Target, a phasin domain-containing protein from Alphaproteobacteria (possibly a single domain of it): MSDKFAAATKSIEDAVSTAKQNLEGLVKAQQEQVEKASAQILKSYDELSVLTKGNVDAVVKSGTIVAKGAEEAGKQVAAFTQSSLEKSVSTGKALLAVKTIQELIELQSAFAKASFDALVSESSKLQELSVKIANEALAPISERVTLTVDTLSKKPLAA

Starting design, a 64-residue minibinder: SNSKKETEKLLKKLEEEEAEFFELFEELFEKSGGNGIKGFLVLFKFFEVKEFFEFTIEIIKKLA

Predicted structure:
């Protein structure tokens, strides 16, 4: 996840640096040709500036999605913990109320099985939530990578 | 005597169940792959179930 973020940021930085170098070279050209080339270069620079802002906005959006997802995960864990404690108290009361050793063993076995099953279910829910958050957080990044590549392919460097 | 012998048989069965559940929790912990949240939940439930097994065993021993 963070590797794709770093790669996207570096790609944009490299594109901006290259555009600045091309501008510097053209300023040393003939004045009449510089005037026409300057307009085209300034338009390219403006487009790169918009691309940079768009990529920063996508990173902020992705970070917001991750933060909201972490909050959701925390609430889910808190709810599971509370439900587990309520079940434990209920089971403890039931254990003290049974009248035979056989009933004690049966209740303990049922509690252990129910507890294990609840844990498996909760682990599956957390996995599903993690996948959902990852997909949602990557969507803005993926869109910006595609747009940036398409834009830079449309305006090849001095070639 | 008969009741005591039956209690010992049931206690041994309970101890065997405890061992089986601990193996299941251990497997699930390994499958969590070091996921902090998943690992925490497995350990939380493991200790919860472990305490109830120990509590039940203590009760049975007092009745015997």
């Amino acid at each position: 996840m963070s590797d794709k973020f770093a790669a996207a940021t570096k790609s944009i930085e490299d594109a901006v640096s290259t555009a600045k170098q091309n501008l510097e070279g053209l300023v040393k050209a003939q004045q009449e040709q510089v005037e026409k080339a300057s307009a085209q270069i300034l338009k390219s620079y403006d487009e790169l500036s918009v691309l940079t802002k768009g990529n920063v906005d996508a990173v902020v959006k992705s970070g917001t999605i991750v933060a909201k997802g972490a909050e959701e995960a925390g609430k889910q864990v808190a709810a599971f913990t509370q439900s587990s404690l309520e079940k434990s108290v209920s089971t403890g009361k039931a254990l003290l109320a049974v009248k035979t050793i056989q009933e004690l063993i049966e209740l303990q076995s049922a509690f252990a099985k129910a507890s294990f099953d609840a844990l498996v279910s909760e682990s599956s829910k957390l996995q599903e939530l993690s996948v959902k958050i990852a997909n949602e957080a990557l969507a803005p990044i993926s869109e910006r990578v595609t747009l940036t590549v398409d834009t830079l392919s449309k305006k090849p460097l001095a070639a | 005597s008969n009741s005591k012998k039956e209690t010992e048989k049931l206690l041994k069965k309970l101890e065997e169940e405890e061992a089986e559940f601990f193996e299941l929790f251990e497997e699930l912990f390994e499958k969590s792959g070091g996921n902090g949240i998943k690992g925490f939940l497995v350990l939380f439930k493991f200790f919860e179930v472990k305490e109830f097994f120990e509590f039940t065993i203590e009760i049975i021993k007092k009745l015997a």

The site lay on a helical stretch of the target running from Ala70 to Gln127, where hydrophobic side chains were interspersed with small and polar ones. The binder had two helices, and the starting design could not be placed on the target with confidence. Nothing here was measured: the structures were predicted, and every effect on binding was a computational judgment of the modelled interface. Each design was made from the best one so far, the incumbent, and compared with it.

Phe21His, in the binder's first helix, left the prediction essentially unchanged. The complex was as uncertain with the smaller, more polar histidine ring as it had been with phenylalanine, so there were no reliable contacts to compare. The starting design remained the incumbent.

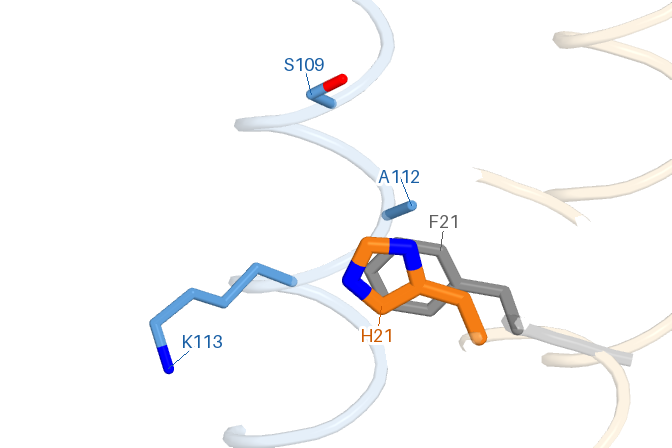
Phe21His near target Ser109, Ala112 and Lys113, with the old binder laid onto the new pose, the old side chain in gray, the new one in orange and target residues in blue. In every panel, a dashed line is a polar contact in that particular model; only those that persist from model to model count as bonds in the text.

Phe21Tyr + Glu48Leu was predicted to bind far better and became the incumbent. A well-defined complex now appeared. Tyr21 lay against the target's Ala112, Lys113 and Phe116 and made a hydrogen bond to the backbone of Lys113. Leu48, in the second helix, only grazed target Ser84, Ser88 and Phe111. Tyrosine offers a broad ring with a hydroxyl at its tip, which may have helped fix the binder's position, while leucine removed a charge that could have been costly to bury. Because the substitutions arrived together, the gain could not be assigned to either.

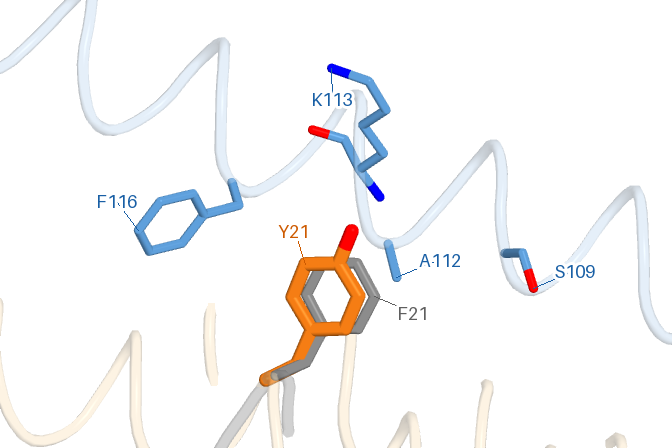
Phe21Tyr with target Ser109, Ala112, Lys113 and Phe116.

The calculation strongly disfavored Phe44His. In the incumbent, Phe44 of the second helix had rested on the target's Thr81, Ser84 and Leu85, and with histidine there the binder no longer had a dependable placement. This substitution was made alone, so the loss belonged to position 44. The likely reason was that the threonine methyl group and the leucine side chain were better covered by a nonpolar ring than by a smaller one whose nitrogens need hydrogen-bond partners.

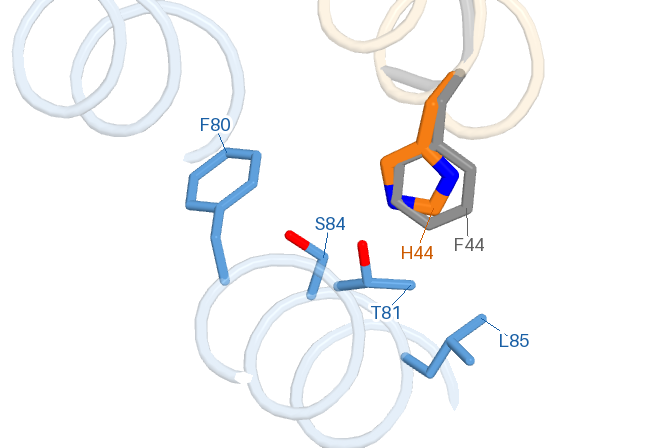
Phe44His beside target Phe80, Thr81, Ser84 and Leu85, with the variant laid onto the incumbent's pose.

Glu17Asp was predicted to bind worse. Glu17, in the first helix, had both leaned on the target's Ser109 and formed a hydrogen bond with it, whereas Asp17 hardly reached the serine. Aspartate has the same charge but is one methylene shorter, so the comparison suggested that the right charge was of little use without the length to deliver it.

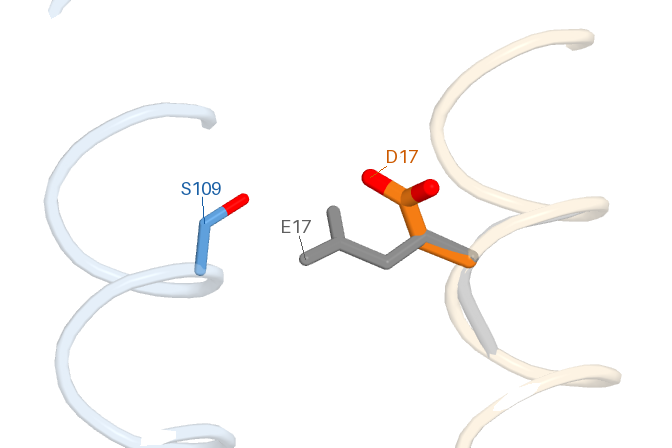
Glu17Asp and target Ser109, with the old binder laid onto the new pose.

With Leu24Ile + Leu28Phe, both in the first helix, predicted binding stayed about level. Ile24 met the target's Phe116 as the leucine had. Leu28 had touched only target Leu119, and the larger Phe28 spread over Phe116, Val120 and Ser123 as well. Elsewhere, however, binder Tyr21 lost its contact with Phe116, and binder Lys38 lost its contact with target Leu126. The wider coverage may simply have been offset by these losses, and the pair was not kept.

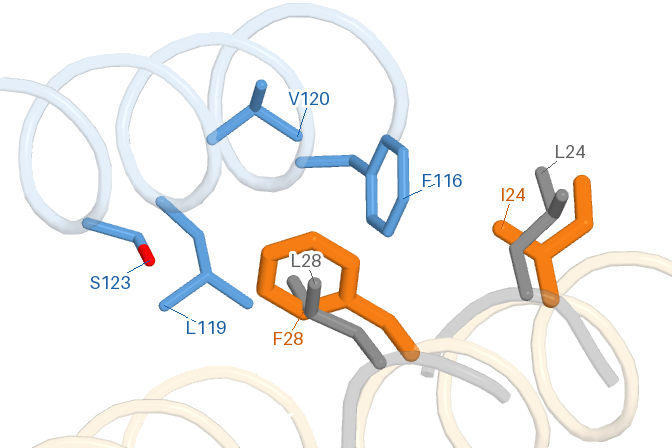
Leu24Ile + Leu28Phe with target Phe116, Leu119, Val120 and Ser123.

Phe44Trp + Phe53Met was heavily disfavored by the calculation. The two phenylalanines had held separate parts of the second helix against the target, Phe44 at Thr81, Ser84 and Leu85, and Phe53 at Gln108 and Ala112. After the substitutions, no trustworthy complex was predicted. Tryptophan may have been too bulky for a position that had already proved sensitive to histidine, but the loss of the ring at 53 could also have contributed.

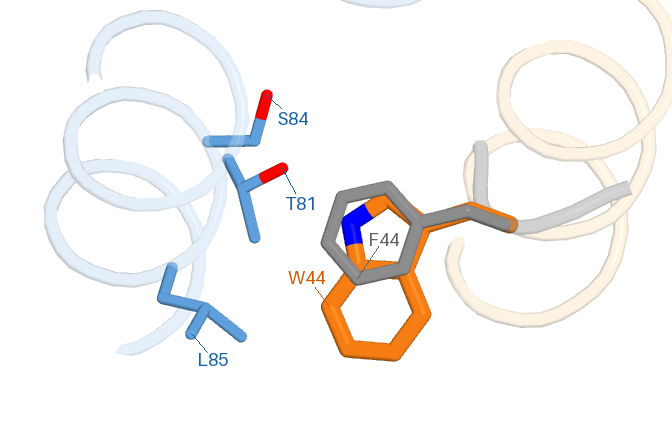
Phe44Trp beside target Thr81, Ser84 and Leu85, with the variant laid onto the incumbent's pose.

Glu17Arg + Leu24Phe was predicted to bind far worse. The binder's placement became uncertain, leaving no way to tell what had become of the contacts from Glu17 to target Ser109 and from Leu24 to target Phe116. Arginine reversed the charge one helical turn from the target's Lys113, and phenylalanine added bulk where leucine had fitted. Either could have unsettled the first helix.

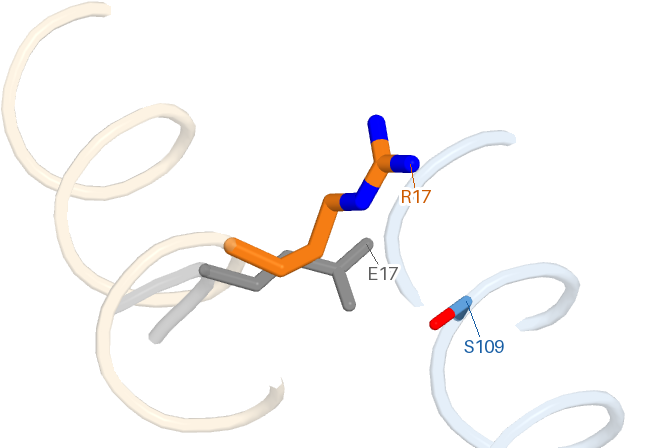
Glu17Arg and target Ser109, with the variant laid onto the incumbent's pose.

The calculation disfavored Leu41Val + Phe53Ser, which shrank two side chains in the second helix. Val41 kept the leucine's contacts with target Val77 and Phe80 and also reached Leu119 and Leu126. Ser53 only brushed Gln108, where the phenylalanine had covered both Gln108 and Ala112. The interface shifted more widely too. Binder Glu18 gained a hydrogen bond to Gln108, Phe40 met Val77, and Ile60 met target Leu104. At the same time, Glu17 no longer rested on Ser109, and Tyr21 lost both its contact with Ala112 and its hydrogen bond to Lys113. The new contacts apparently did not make up for the looser fit around Ala112, although neither substitution could be blamed alone.

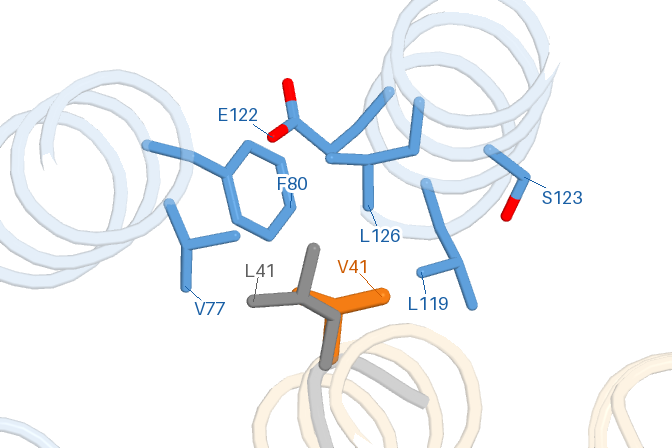
Leu41Val among target Val77, Phe80, Leu119, Glu122, Ser123 and Leu126, with the old binder laid onto the new pose.

For Tyr21Arg + Val42Pro, predicted binding was far worse, and the complex could no longer be modelled with confidence. Tyr21 had covered the target's Ala112, Lys113 and Phe116, and Val42 had touched its Leu119. Arginine exchanged the aromatic ring for a positive charge next to a target lysine. Proline lacks the backbone NH that a helix needs for its hydrogen bonds, and it may have distorted the second helix. Both were plausible causes.

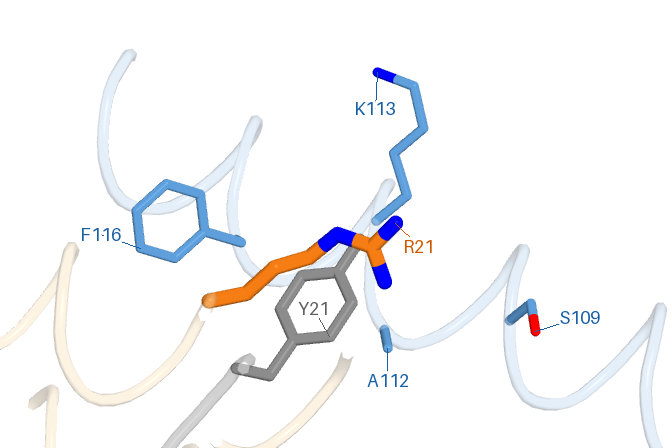
Tyr21Arg beside target Ser109, Ala112, Lys113 and Phe116, with the variant laid onto the incumbent's pose.

Phe52Thr + Phe53His was neither favored nor disfavored by the calculation. Phe52, in the second helix, had spanned the target's Ser88, Thr91, Gly92, Leu95 and Phe111. Thr52 retained only Phe111 but formed a hydrogen bond with Gln108, while His53 lost Ala112 and scarcely met Gln108. Binder Glu18 and the backbone of Val49 also gained hydrogen bonds to Gln108, and Leu48 settled against Ser88. Against that, Glu17 no longer leaned on Ser109, Tyr21 lost its hydrogen bond, and Lys38 left Leu126. Polar contacts around the glutamine may have compensated for the lost hydrophobic cover. The incumbent stayed, but neither ring appeared indispensable.

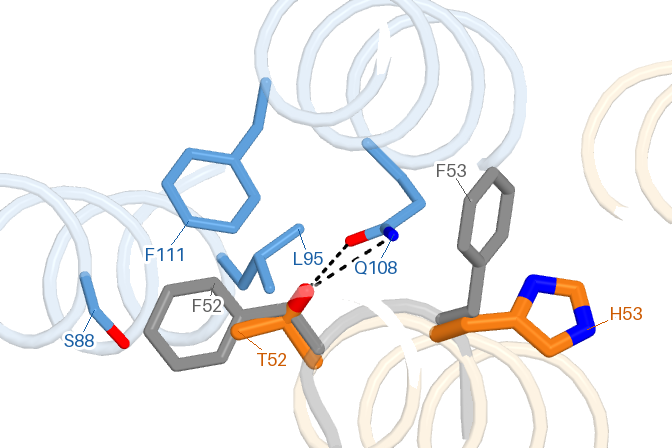
Phe52Thr + Phe53His with target Ser88, Leu95, Gln108 and Phe111, with the old binder laid onto the new pose.

Ile37Phe + Lys45Glu was favored by the calculation and became the new incumbent. Near the start of the second helix, Ile37 had touched only the target's Val77, whereas Phe37 extended over Ala73 and Gly74 and reached the sequence-distant Leu23. Alanine and glycine leave a shallow hollow on a helix, which a flat ring can cover well. Glu45 had the same partners as the lysine, lying against target Phe80, Ser115 and Leu119 and hydrogen bonding to Ser84, so the contacts did not show what the charge reversal contributed. Nearby, binder Phe40 gained Val77 and Leu41 gained target Glu122 and Leu126, while Phe44 lost Ser84. Fuller packing at this end of the site was a reasonable explanation, but the credit belonged to the pair.

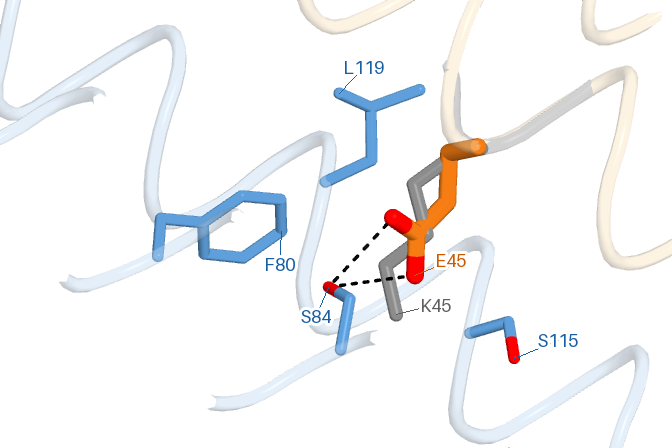
Lys45Glu among target Phe80, Ser84, Ser115 and Leu119, with the old binder laid onto the new pose.

Glu17Lys + Leu24Ala was predicted to bind worse than this incumbent. Lys17 found no stable partner on the target, so the hydrogen bond to Ser109 was gone. Ala24 still touched Phe116, though with much less side chain to offer. Farther away, binder Phe37 and Phe47 lost contacts with target Leu23 and Ile12, respectively. The result fitted a preference for glutamate at 17, but the shortening at 24 could have shared the cost.

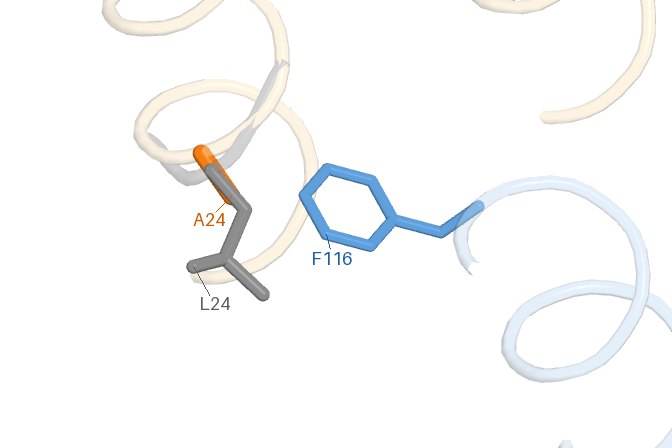
Leu24Ala and target Phe116.

Thr7Val made no appreciable difference to predicted binding and was not adopted. Early in the first helix, Thr7 had only skimmed the target's Ile101. Valine, similar in shape but with a methyl in place of the hydroxyl, made a firmer contact with it. The contacts of Phe37 with Leu23 and Phe47 with Ile12 again disappeared. A better hydrophobic match at this edge of the site thus brought no net gain.

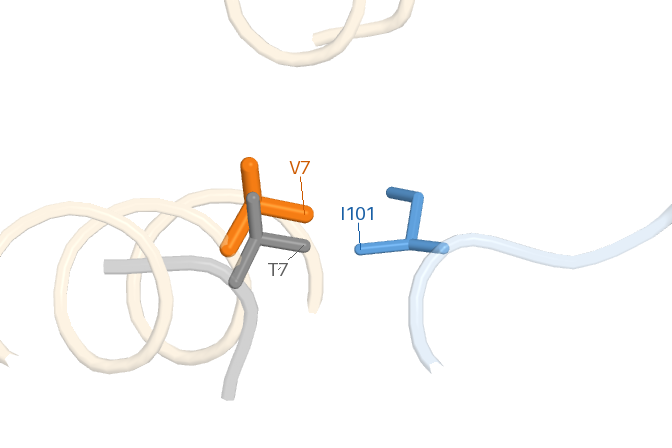
Thr7Val and target Ile101.

Phe52Met was predicted to bind better and took over as the incumbent. Methionine preserved the ring's contacts with the target's Ser88, Thr91, Gly92, Leu95 and Phe111, and added Gln108. Binder Thr7 also closed on Ile101 and Ile59 on Leu95, while Ile60 lost target Ile105. As a lone substitution, this one could be credited with the gain. A flexible, unbranched side chain probably followed the groove more closely than a rigid ring, and it combined the broad cover of phenylalanine with the access to Gln108 that threonine had shown.

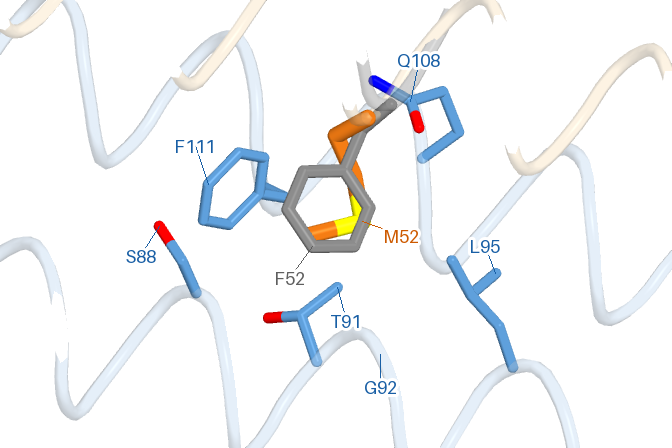
Phe52Met among target Ser88, Thr91, Gly92, Leu95, Gln108 and Phe111.

The calculation rated Leu10Ile + Glu51Phe about equal to the incumbent, which was retained. In the first helix, Ile10 kept the leucine's contact with target Ile105 and added Ile101, but binder Thr7 lost Ile101 and Leu14 lost Gln108. Position 51 had no lasting contact with the target as either glutamate or phenylalanine. The pair seemed to redistribute existing packing while adding a ring that had nothing on the target to cover.

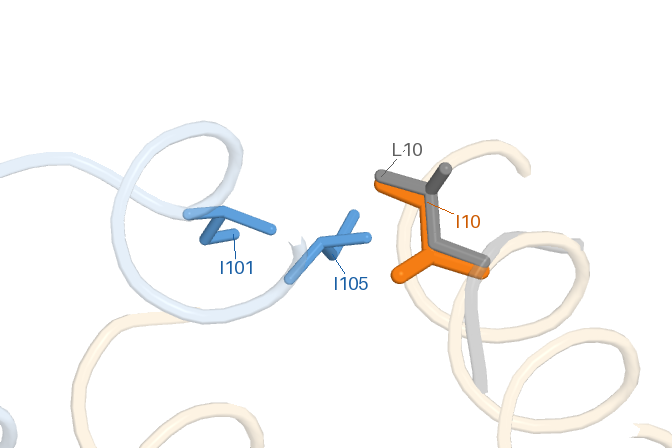
Leu10Ile with target Ile101 and Ile105, with the old binder laid onto the new pose.

Lys38Leu was neutral in the calculation and was not carried forward. Lys38, near the start of the second helix, had lain against the target's Leu126 and formed a hydrogen bond with Gln127. Leu38 instead made nonpolar contacts with Ser123 and Gln127. This position apparently accepted either kind of interaction, and the hydrogen bond was not essential.

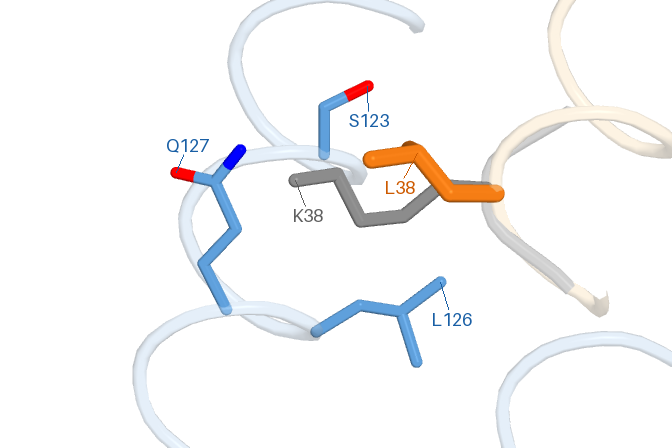
Lys38Leu with target Ser123, Leu126 and Gln127.

Glu17Tyr + Phe44Tyr was disfavored by the calculation. Tyr17 still rested on the target's Ser109 but lacked the glutamate's hydrogen bond. Tyr44 stayed on Thr81 and gained a hydrogen bond to its backbone, yet it lost Leu85, which binder Leu48 now touched instead. The new hydrogen bond evidently did not offset what was given up. The effects could not be separated, although the outcome agreed with the earlier replacements at both positions.

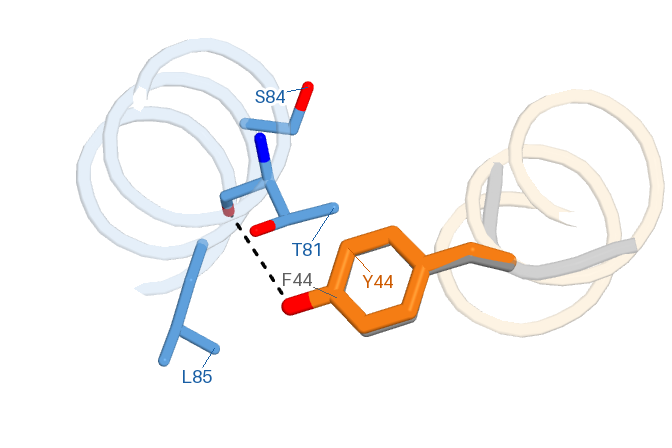
Phe44Tyr with target Thr81, Ser84 and Leu85.

The best design overall was therefore the one carrying Phe21Tyr + Ile37Phe + Lys45Glu + Glu48Leu + Phe52Met. It had a confidently modelled interface and was predicted to bind far better than the starting design.

Final design: SNSKKETEKLLKKLEEEEAEYFELFEELFEKSGGNGFKGFLVLFEFFLVKEMFEFTIEIIKKLA

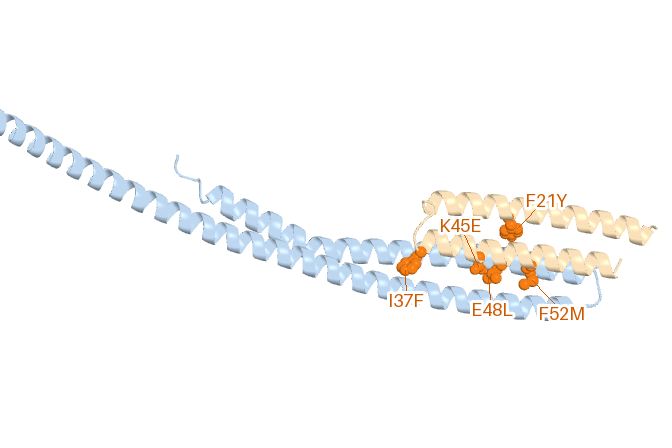
The whole final complex, with the target in pale blue, the binder in pale orange and the side chains that differ from the start as orange spheres.

Taken together, the predictions favored a mostly hydrophobic face across both binder helices, with a few well-placed hydrogen bonds. On the first helix, they favored glutamate at 17, long enough to bond with target Ser109, and tyrosine at 21 over target Ala112, Lys113 and Phe116, with a medium-sized aliphatic residue at 24 beside Phe116. On the second, they favored phenylalanine at 44 against target Thr81 and Leu85, and flexible, nonpolar methionine at 52 in the groove between target Ser88, Leu95, Gln108 and Phe111. The best design also had phenylalanine at 37 over target Ala73, Gly74 and Val77, glutamate at 45 bonded to Ser84, and leucine at 48. Like Tyr21, these were supported only as members of pairs.

The clearest things to avoid, because each was disfavored on its own, were histidine at 44 and the shorter aspartate at 17. Designs with tryptophan or tyrosine at 44, with arginine, lysine or tyrosine at 17, or with arginine at 21 plus proline at 42 were also predicted to bind worse, though always with shared blame. Added hydrophobicity at 7, 28, 38 or 51 brought no predicted gain in the designs that carried it.